# Substitutions in a Minibinder Against the L25 Domain of Ribosomal Protein bL25

The target is a bacterial large ribosomal subunit protein bL25 L25 domain-containing protein.

Target sequence: MTERVLTAWVRSCQEIGTRPSRRLRRQGFIPAVVYGKSVPNGNLPIKLDASEVRKVLGPTIPELKIPVRLRVHMGDDVLEFDTVLQEVQWDPMRLDYRHLDFFVPAIAEEKAQPEELAPAA

Starting binder sequence: GWGVRIEQAPDKDDPSKAWVNAWVLGPDGREPEFLVHFRAVFLRPMSPAERRATILRAARGFLDWWLAMRNQ

Here is the predicted structure of the unmutated complex.
Amino acid sequence: MTERVLTAWVRSCQEIGTRPSRRLRRQGFIPAVVYGKSVPNGNLPIKLDASEVRKVLGPTIPELKIPVRLRVHMGDDVLEFDTVLQEVQWDPMRLDYRHLDFFVPAIAEEKAQPEELAPAA
Amino acid sequence: GWGVRIEQAPDKDDPSKAWVNAWVLGPDGREPEFLVHFRAVFLRPMSPAERRATILRAARGFLDWWLAMRNQ
């Protein structure tokens, strides 16, 4: 089984918006988002290294809905999300990725339901 | 103040990882709100206390982000 793994970093609030996204791309990053019910407010803004993205996803637009494991850095902490590549925005002038959307499929969270909160009989 | 409740379990396939769920605990005692589900990666051997501290720091980072978005 072939596993695609990409490294990402959570974006700071200074890295969100049109001008910061353009700066990130000039610095060799691709802005992206992780979305789904399993992330805060349904949306977690990240960035990825453009060279790694080209290596892992290819130099041309990949097939969508492929599984990607994201290793996301938040400060010194490393977190993983099991995602699918839901959308690719491609920049034909630069021949590079412009923006990526990673969807986290819903996981049954019945184990997280508070059985430890069951009422005293 | 605002806090987090966490639930964790070791990853069955990789002892250097753990599954984490976190909820927001409000100051008024309202029902906890789901915050995030993620897999924590421990980059070196850690004691149980160190693993818990790492998880709490990460969950607190998500809580801070969640609170920032509420003040829009």

All structures and binding outcomes here are a model's predictions, not measurements.

Step 1. E7P+F62A in the binder is predicted to strongly disfavor binding. Beforehand, F62 on the binder's helix rests against target P40, L44, M74 and L79, while E7 on its first strand only grazes target K111 and A112. The variant cannot be placed reliably on the target. Removing a large ring from a hydrophobic patch is a likely cause, although proline may also distort the strand. The starting design remains the running best.

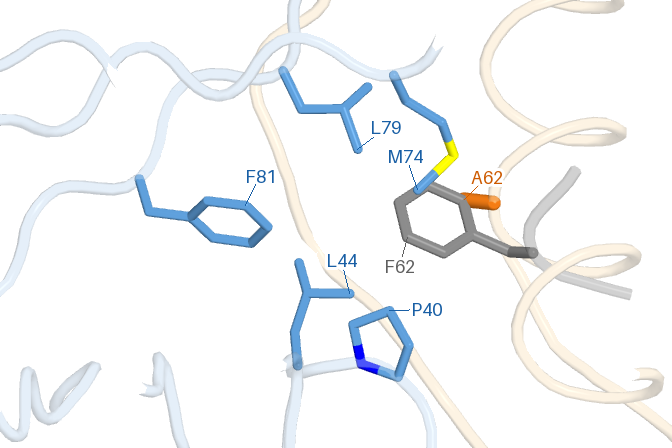
F62A is shown with target P40, L44, M74, L79 and F81, the old side chain in gray, the new in orange and the target's residues in blue. Here and below, any dashes link polar atoms that lie close in one sampled model; the text follows the consensus of the predictions, so the two can differ.

Step 2. The L35I+R39E variant should bind less tightly than the running best. On the binder's third strand, R39 forms salt bridges with target E80 and D82. Glutamate pairs with target R69 instead but brings negative charge near E80, which also loses its packing against binder K17. Binder I35 gains a backbone hydrogen bond to target V39. The charge reversal plausibly costs more than it returns, though neither substitution is isolated.

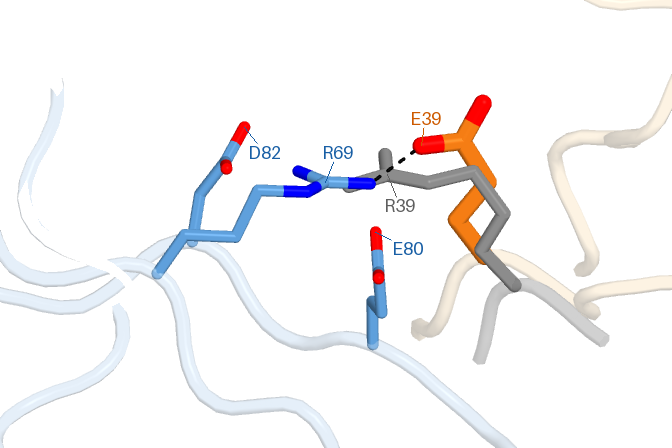
R39E is shown with target R69, E80 and D82.

Step 3. W19H+H37W is expected to leave the binder far less able to bind. On the second strand, position 19 trades a faint contact with target D82 for one with E110. On the third, W37 keeps the backbone hydrogen bond to target S38 and adds packing against S38, I107, A108 and E109. The contacts, mostly gains, do not explain the decline.

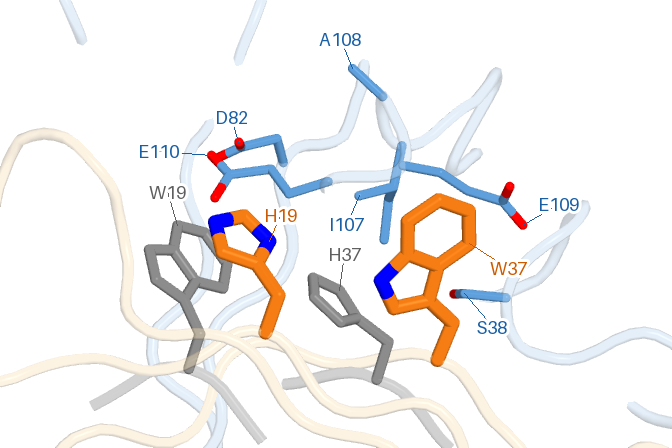
W19H+H37W is shown with target S38, D82 and I107 to E110.

Step 4. F38D, in the binder's third strand, is computed to weigh heavily against binding. The phenylalanine lies against target L79 and F81, and with aspartate no dependable bound arrangement emerges. Burying a carboxylate against these nonpolar side chains would probably strip it of water without offering a partner.

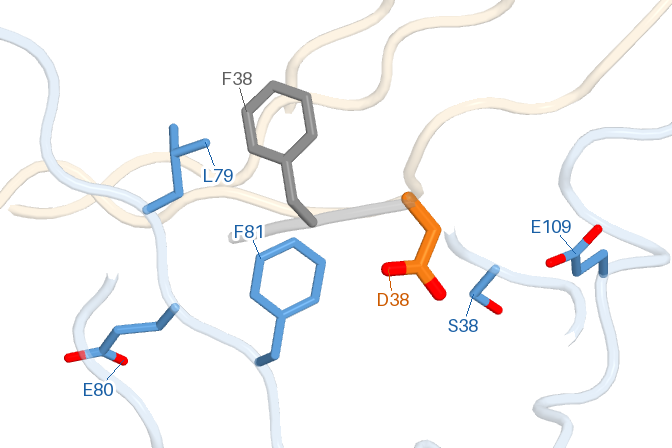
F38D, laid onto the earlier design's pose, is shown with target L79, E80 and F81.

Step 5. The R39P variant is predicted to bind far less tightly than the running best. Besides its salt bridges, binder R39 shares a backbone hydrogen bond with target E80, and the variant finds no convincing placement. Proline lacks an amide hydrogen and fits strands poorly, so it probably disrupts the strand pairing between the proteins.

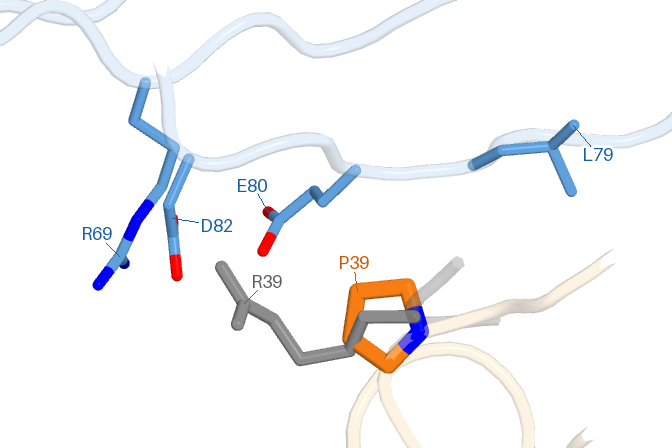
R39P, superimposed on the earlier design's pose, is shown with target R69, L79, E80 and D82.

Step 6. R39A is expected to leave the binder less able to bind. Alanine retains the backbone bond and packing with target E80 but forms neither salt bridge. Binder K17 and A58 also stop packing against target E80 and D77, respectively. Together, the replacements at position 39 suggest that the positive charge helps and an intact backbone pairing matters even more.

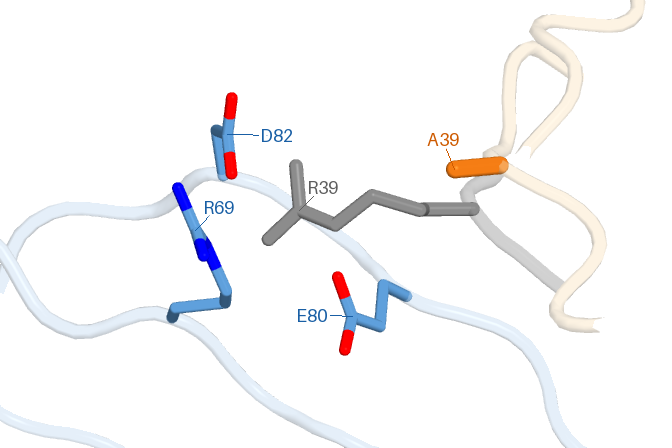
R39A is shown with target R69, E80 and D82.

Step 7. K17D, in the binder's second strand, is modelled as strongly disfavoring binding. Lysine forms a salt bridge with target E80 despite lying near target R69 and R71. Aspartate might seem suited to those arginines, yet it yields no reliable complex. Complementing E80 appears to matter more, as at binder position 39.

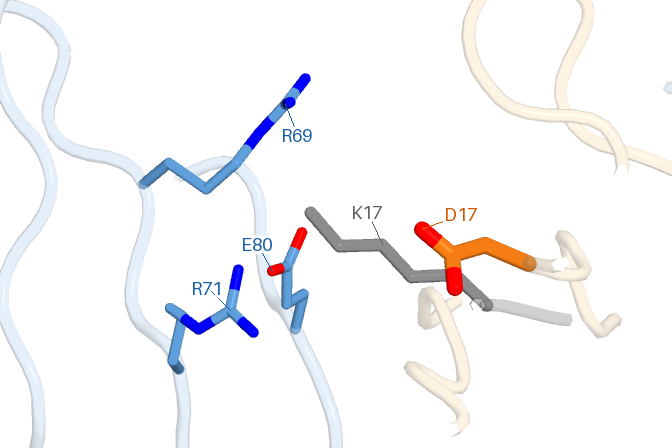
K17D is shown with target R69, R71 and E80.

Step 8. The E7R+A68E variant is predicted to bind more tightly than the running best. Where glutamate made only glancing contact, binder R7 lies along target A112 and hydrogen-bonds to the backbone of Q113. On the helix, E68 brushes target C13, where alanine had no steady contact, and neighboring M69 meets target S12. The arginine's contacts are more substantial, but either substitution could be responsible. Both are carried forward.

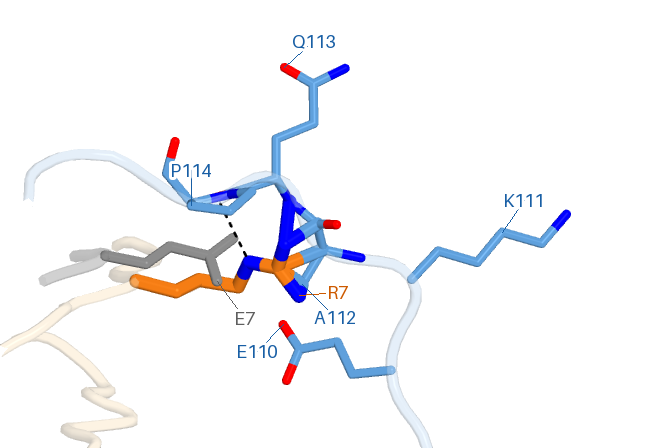
E7R is shown with target E110 to P114.

Step 9. V36K+R57H is expected to leave the binder much less able to bind. V36, on the third strand, nestles among target V39, P40 and F81, while R57 on the helix forms a salt bridge with target D77. The variant has no trustworthy bound structure. A charge in a nonpolar recess, a lost ion pair, or both could account for this.

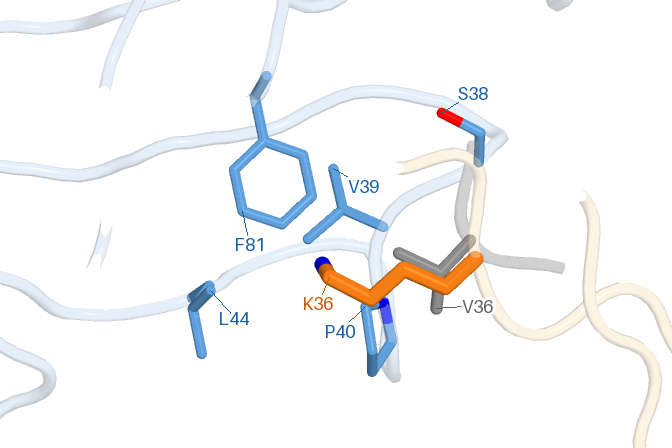
V36K is shown with target V39, P40, L44 and F81.

Step 10. V36F in the binder is predicted to strongly disfavor binding. The ring keeps valine's partners and also reaches target L79, but binder W65 loses its contact with target P40, as does binder M69 with target S12. The added bulk may push the end of the helix away, which suggests that hydrophobicity alone is insufficient here.

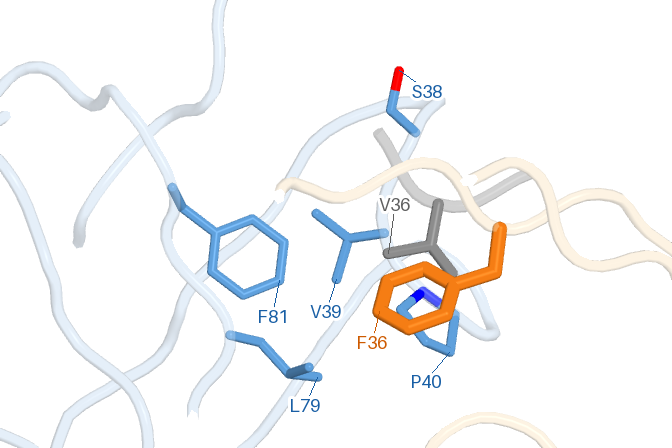
V36F is shown with target V39, P40, L79 and F81.

Step 11. The V4I variant is computed to bind less tightly than the running best. On the first strand, isoleucine preserves valine's backbone hydrogen bond to target A118 but no longer packs against that residue, while binder A58 gains contact with target L79. The longer side chain may fit this site less well.

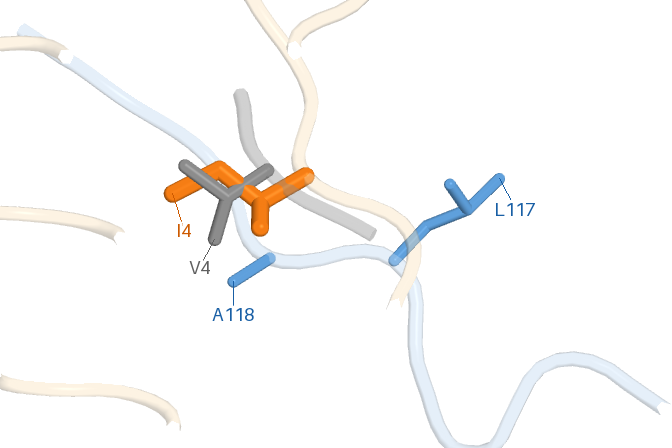
V4I is shown with target L117 and A118.

Step 12. N21K+F62V is expected to leave the binder less able to bind. Binder V62 still touches target P40 and M74 but falls short of L44 and L79, and binder V36 loses target F81. On the second strand, position 21 exchanges a marginal contact with target I107 for packing against E110, and the first strand gains backbone bonds to target E115 and L117. As in step 1, shrinking F62 is a plausible cause, but it is not tested alone.

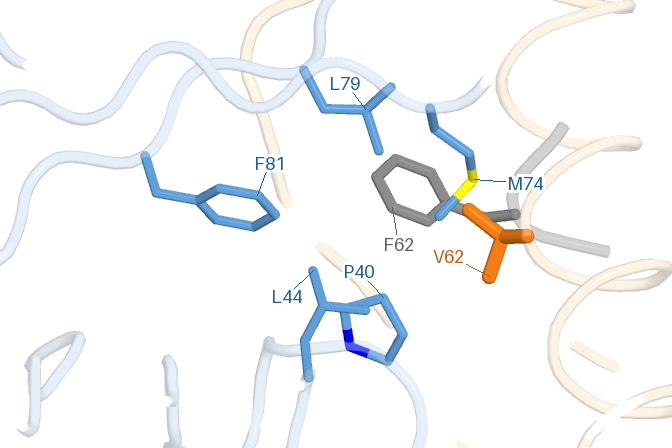
F62V is shown with target P40, L44, M74 and L79.

Step 13. L43F, in the loop after the binder's third strand, is modelled as disfavoring binding. Leucine and phenylalanine both rest on target V78, so the contacts offer no explanation.

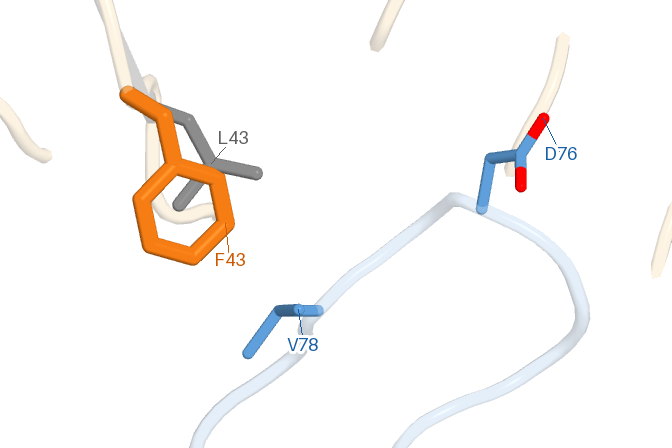
L43F is shown with target D76 and V78.

Step 14. The F38Y variant is predicted to bind about as well as the running best. Tyrosine keeps the ring against target L79 and F81. Elsewhere, binder W65 gains target N41 but loses V10 and R11, and binder F62 loses target L44. Set beside F38D, this suggests that a hydroxyl is tolerated while the ring's packing survives. The running best keeps F38.

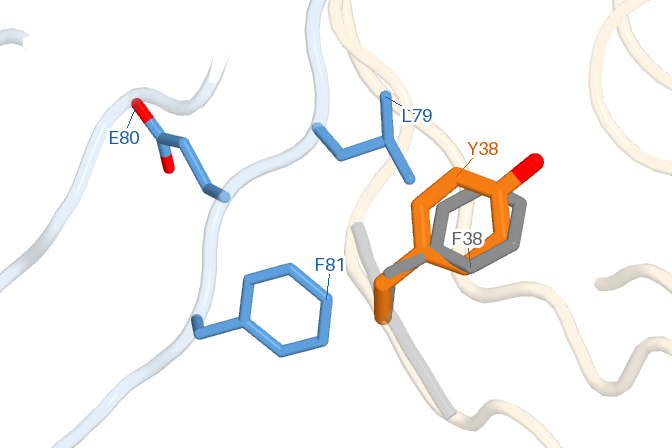
F38Y is shown with target L79, E80 and F81.

Step 15. V36T is expected to leave the binder far less able to bind. Threonine hydrogen-bonds to the backbone of target S38 and still touches P40, but gives up V39 and F81. Binder F34 shifts off target P40, and binder W65 loses target V10 and R11. Since threonine is close to valine in shape, polarity is the likely problem, as size seemed to be with V36F.

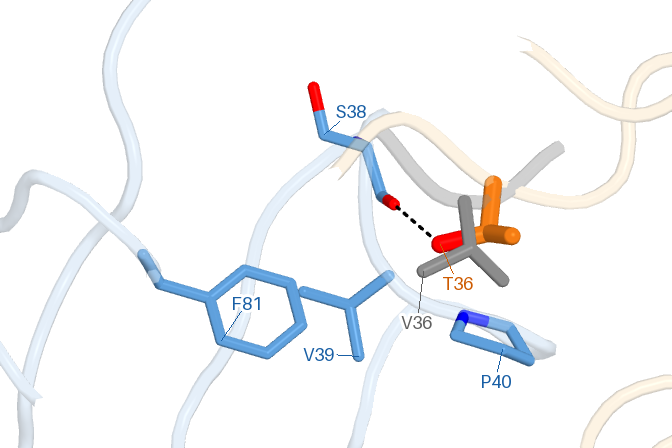
V36T is shown with target S38, V39, P40 and F81.

Step 16. A58L, in the binder's helix, is predicted to favor binding. Alanine touches only target D77, whereas leucine also reaches M74, V78 and L79, probably filling spare room beside the hydrophobic patch. Binder R7 and R52 gain contacts with target P114 and E115, respectively, while binder R60 loses target A120. The substitution joins the running best.

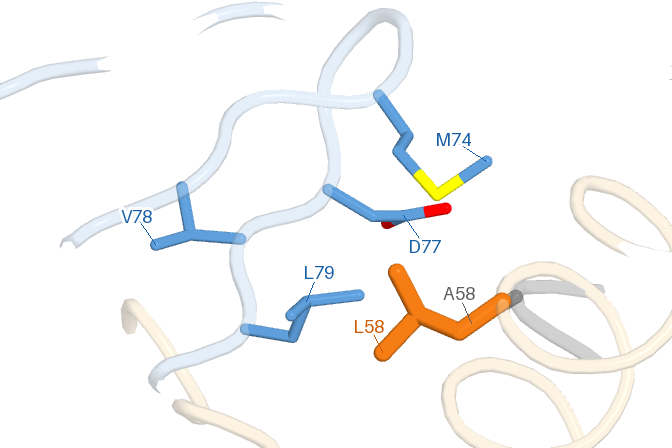
A58L is shown with target M74, D77, V78 and L79.

Step 17. The L35V variant is computed to bind about as well as the running best. At this third-strand position, both side chains merely skim target K37 to P40, which may explain the indifference. Binder H37 gains packing against target S38, and some contacts with target A112 and E115 lapse. L35 is retained.

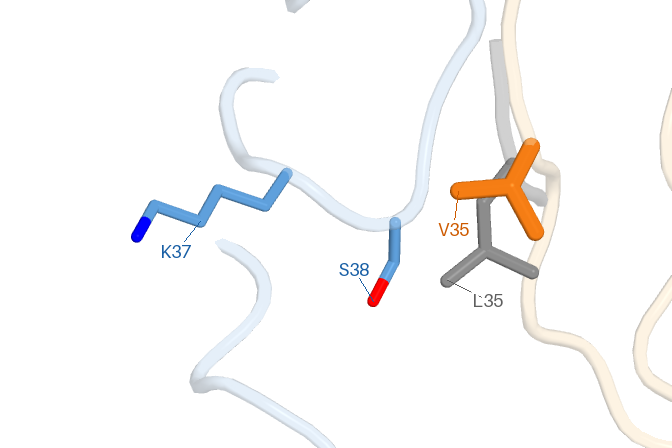
L35V is shown with target K37 and S38.

Step 18. A40I+L56Y is expected to leave the binder much less able to bind. On the third strand, I40 presses against target L79, which alanine scarcely reached, while helix position 56 moves from target L117 to P119. Despite some gains elsewhere, binder I6 loses its backbone bond to target E115, and binder R7 and F34 lose target A112 and P40, respectively. Either larger side chain could be displacing nearby parts of the interface.

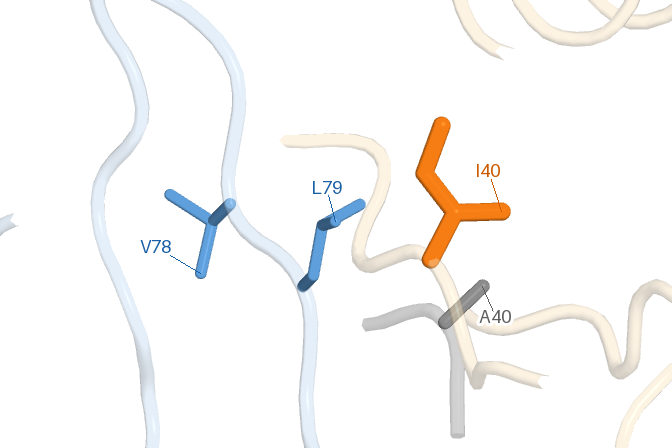
A40I is shown with target V78 and L79.

The best design overall is E7R+A58L+A68E, which is predicted to bind far better than the starting design, with a confidently modelled interface.

Final binder sequence: GWGVRIRQAPDKDDPSKAWVNAWVLGPDGREPEFLVHFRAVFLRPMSPAERRATILRLARGFLDWWLEMRNQ

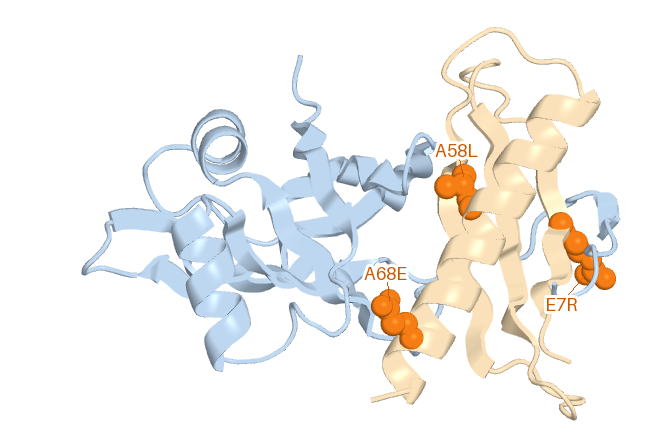
The final complex is shown with the target in pale blue, the binder in pale orange and the side chains that differ from the start as orange spheres.

The predictions favor a binder whose strand pairs with the target's backbone, joining binder H37, R39 and V41 to target S38, E80 and V78. Alongside it, the target's hydrophobic patch of P40, L44, M74, L79 and F81 is best covered by a small nonpolar valine at binder position 36, an aromatic ring at 38, leucine rather than alanine at 58 and, probably, a large hydrophobic residue at 62. Positive side chains at binder positions 17 and 39 complement target E80, the latter also reaching D82. At the edges, binder R7 and E68 are favored as a pair, meeting target A112 to P114 and C13, respectively.

The same predictions argue against proline in the pairing strand, acidic residues at binder positions 17, 38 and probably 39, a polar or bulky residue at 36, and the larger side chains tried at 4 and 43. Added bulk appears to help where there is room for it, as at 58, and extra contacts alone do not ensure better predicted binding.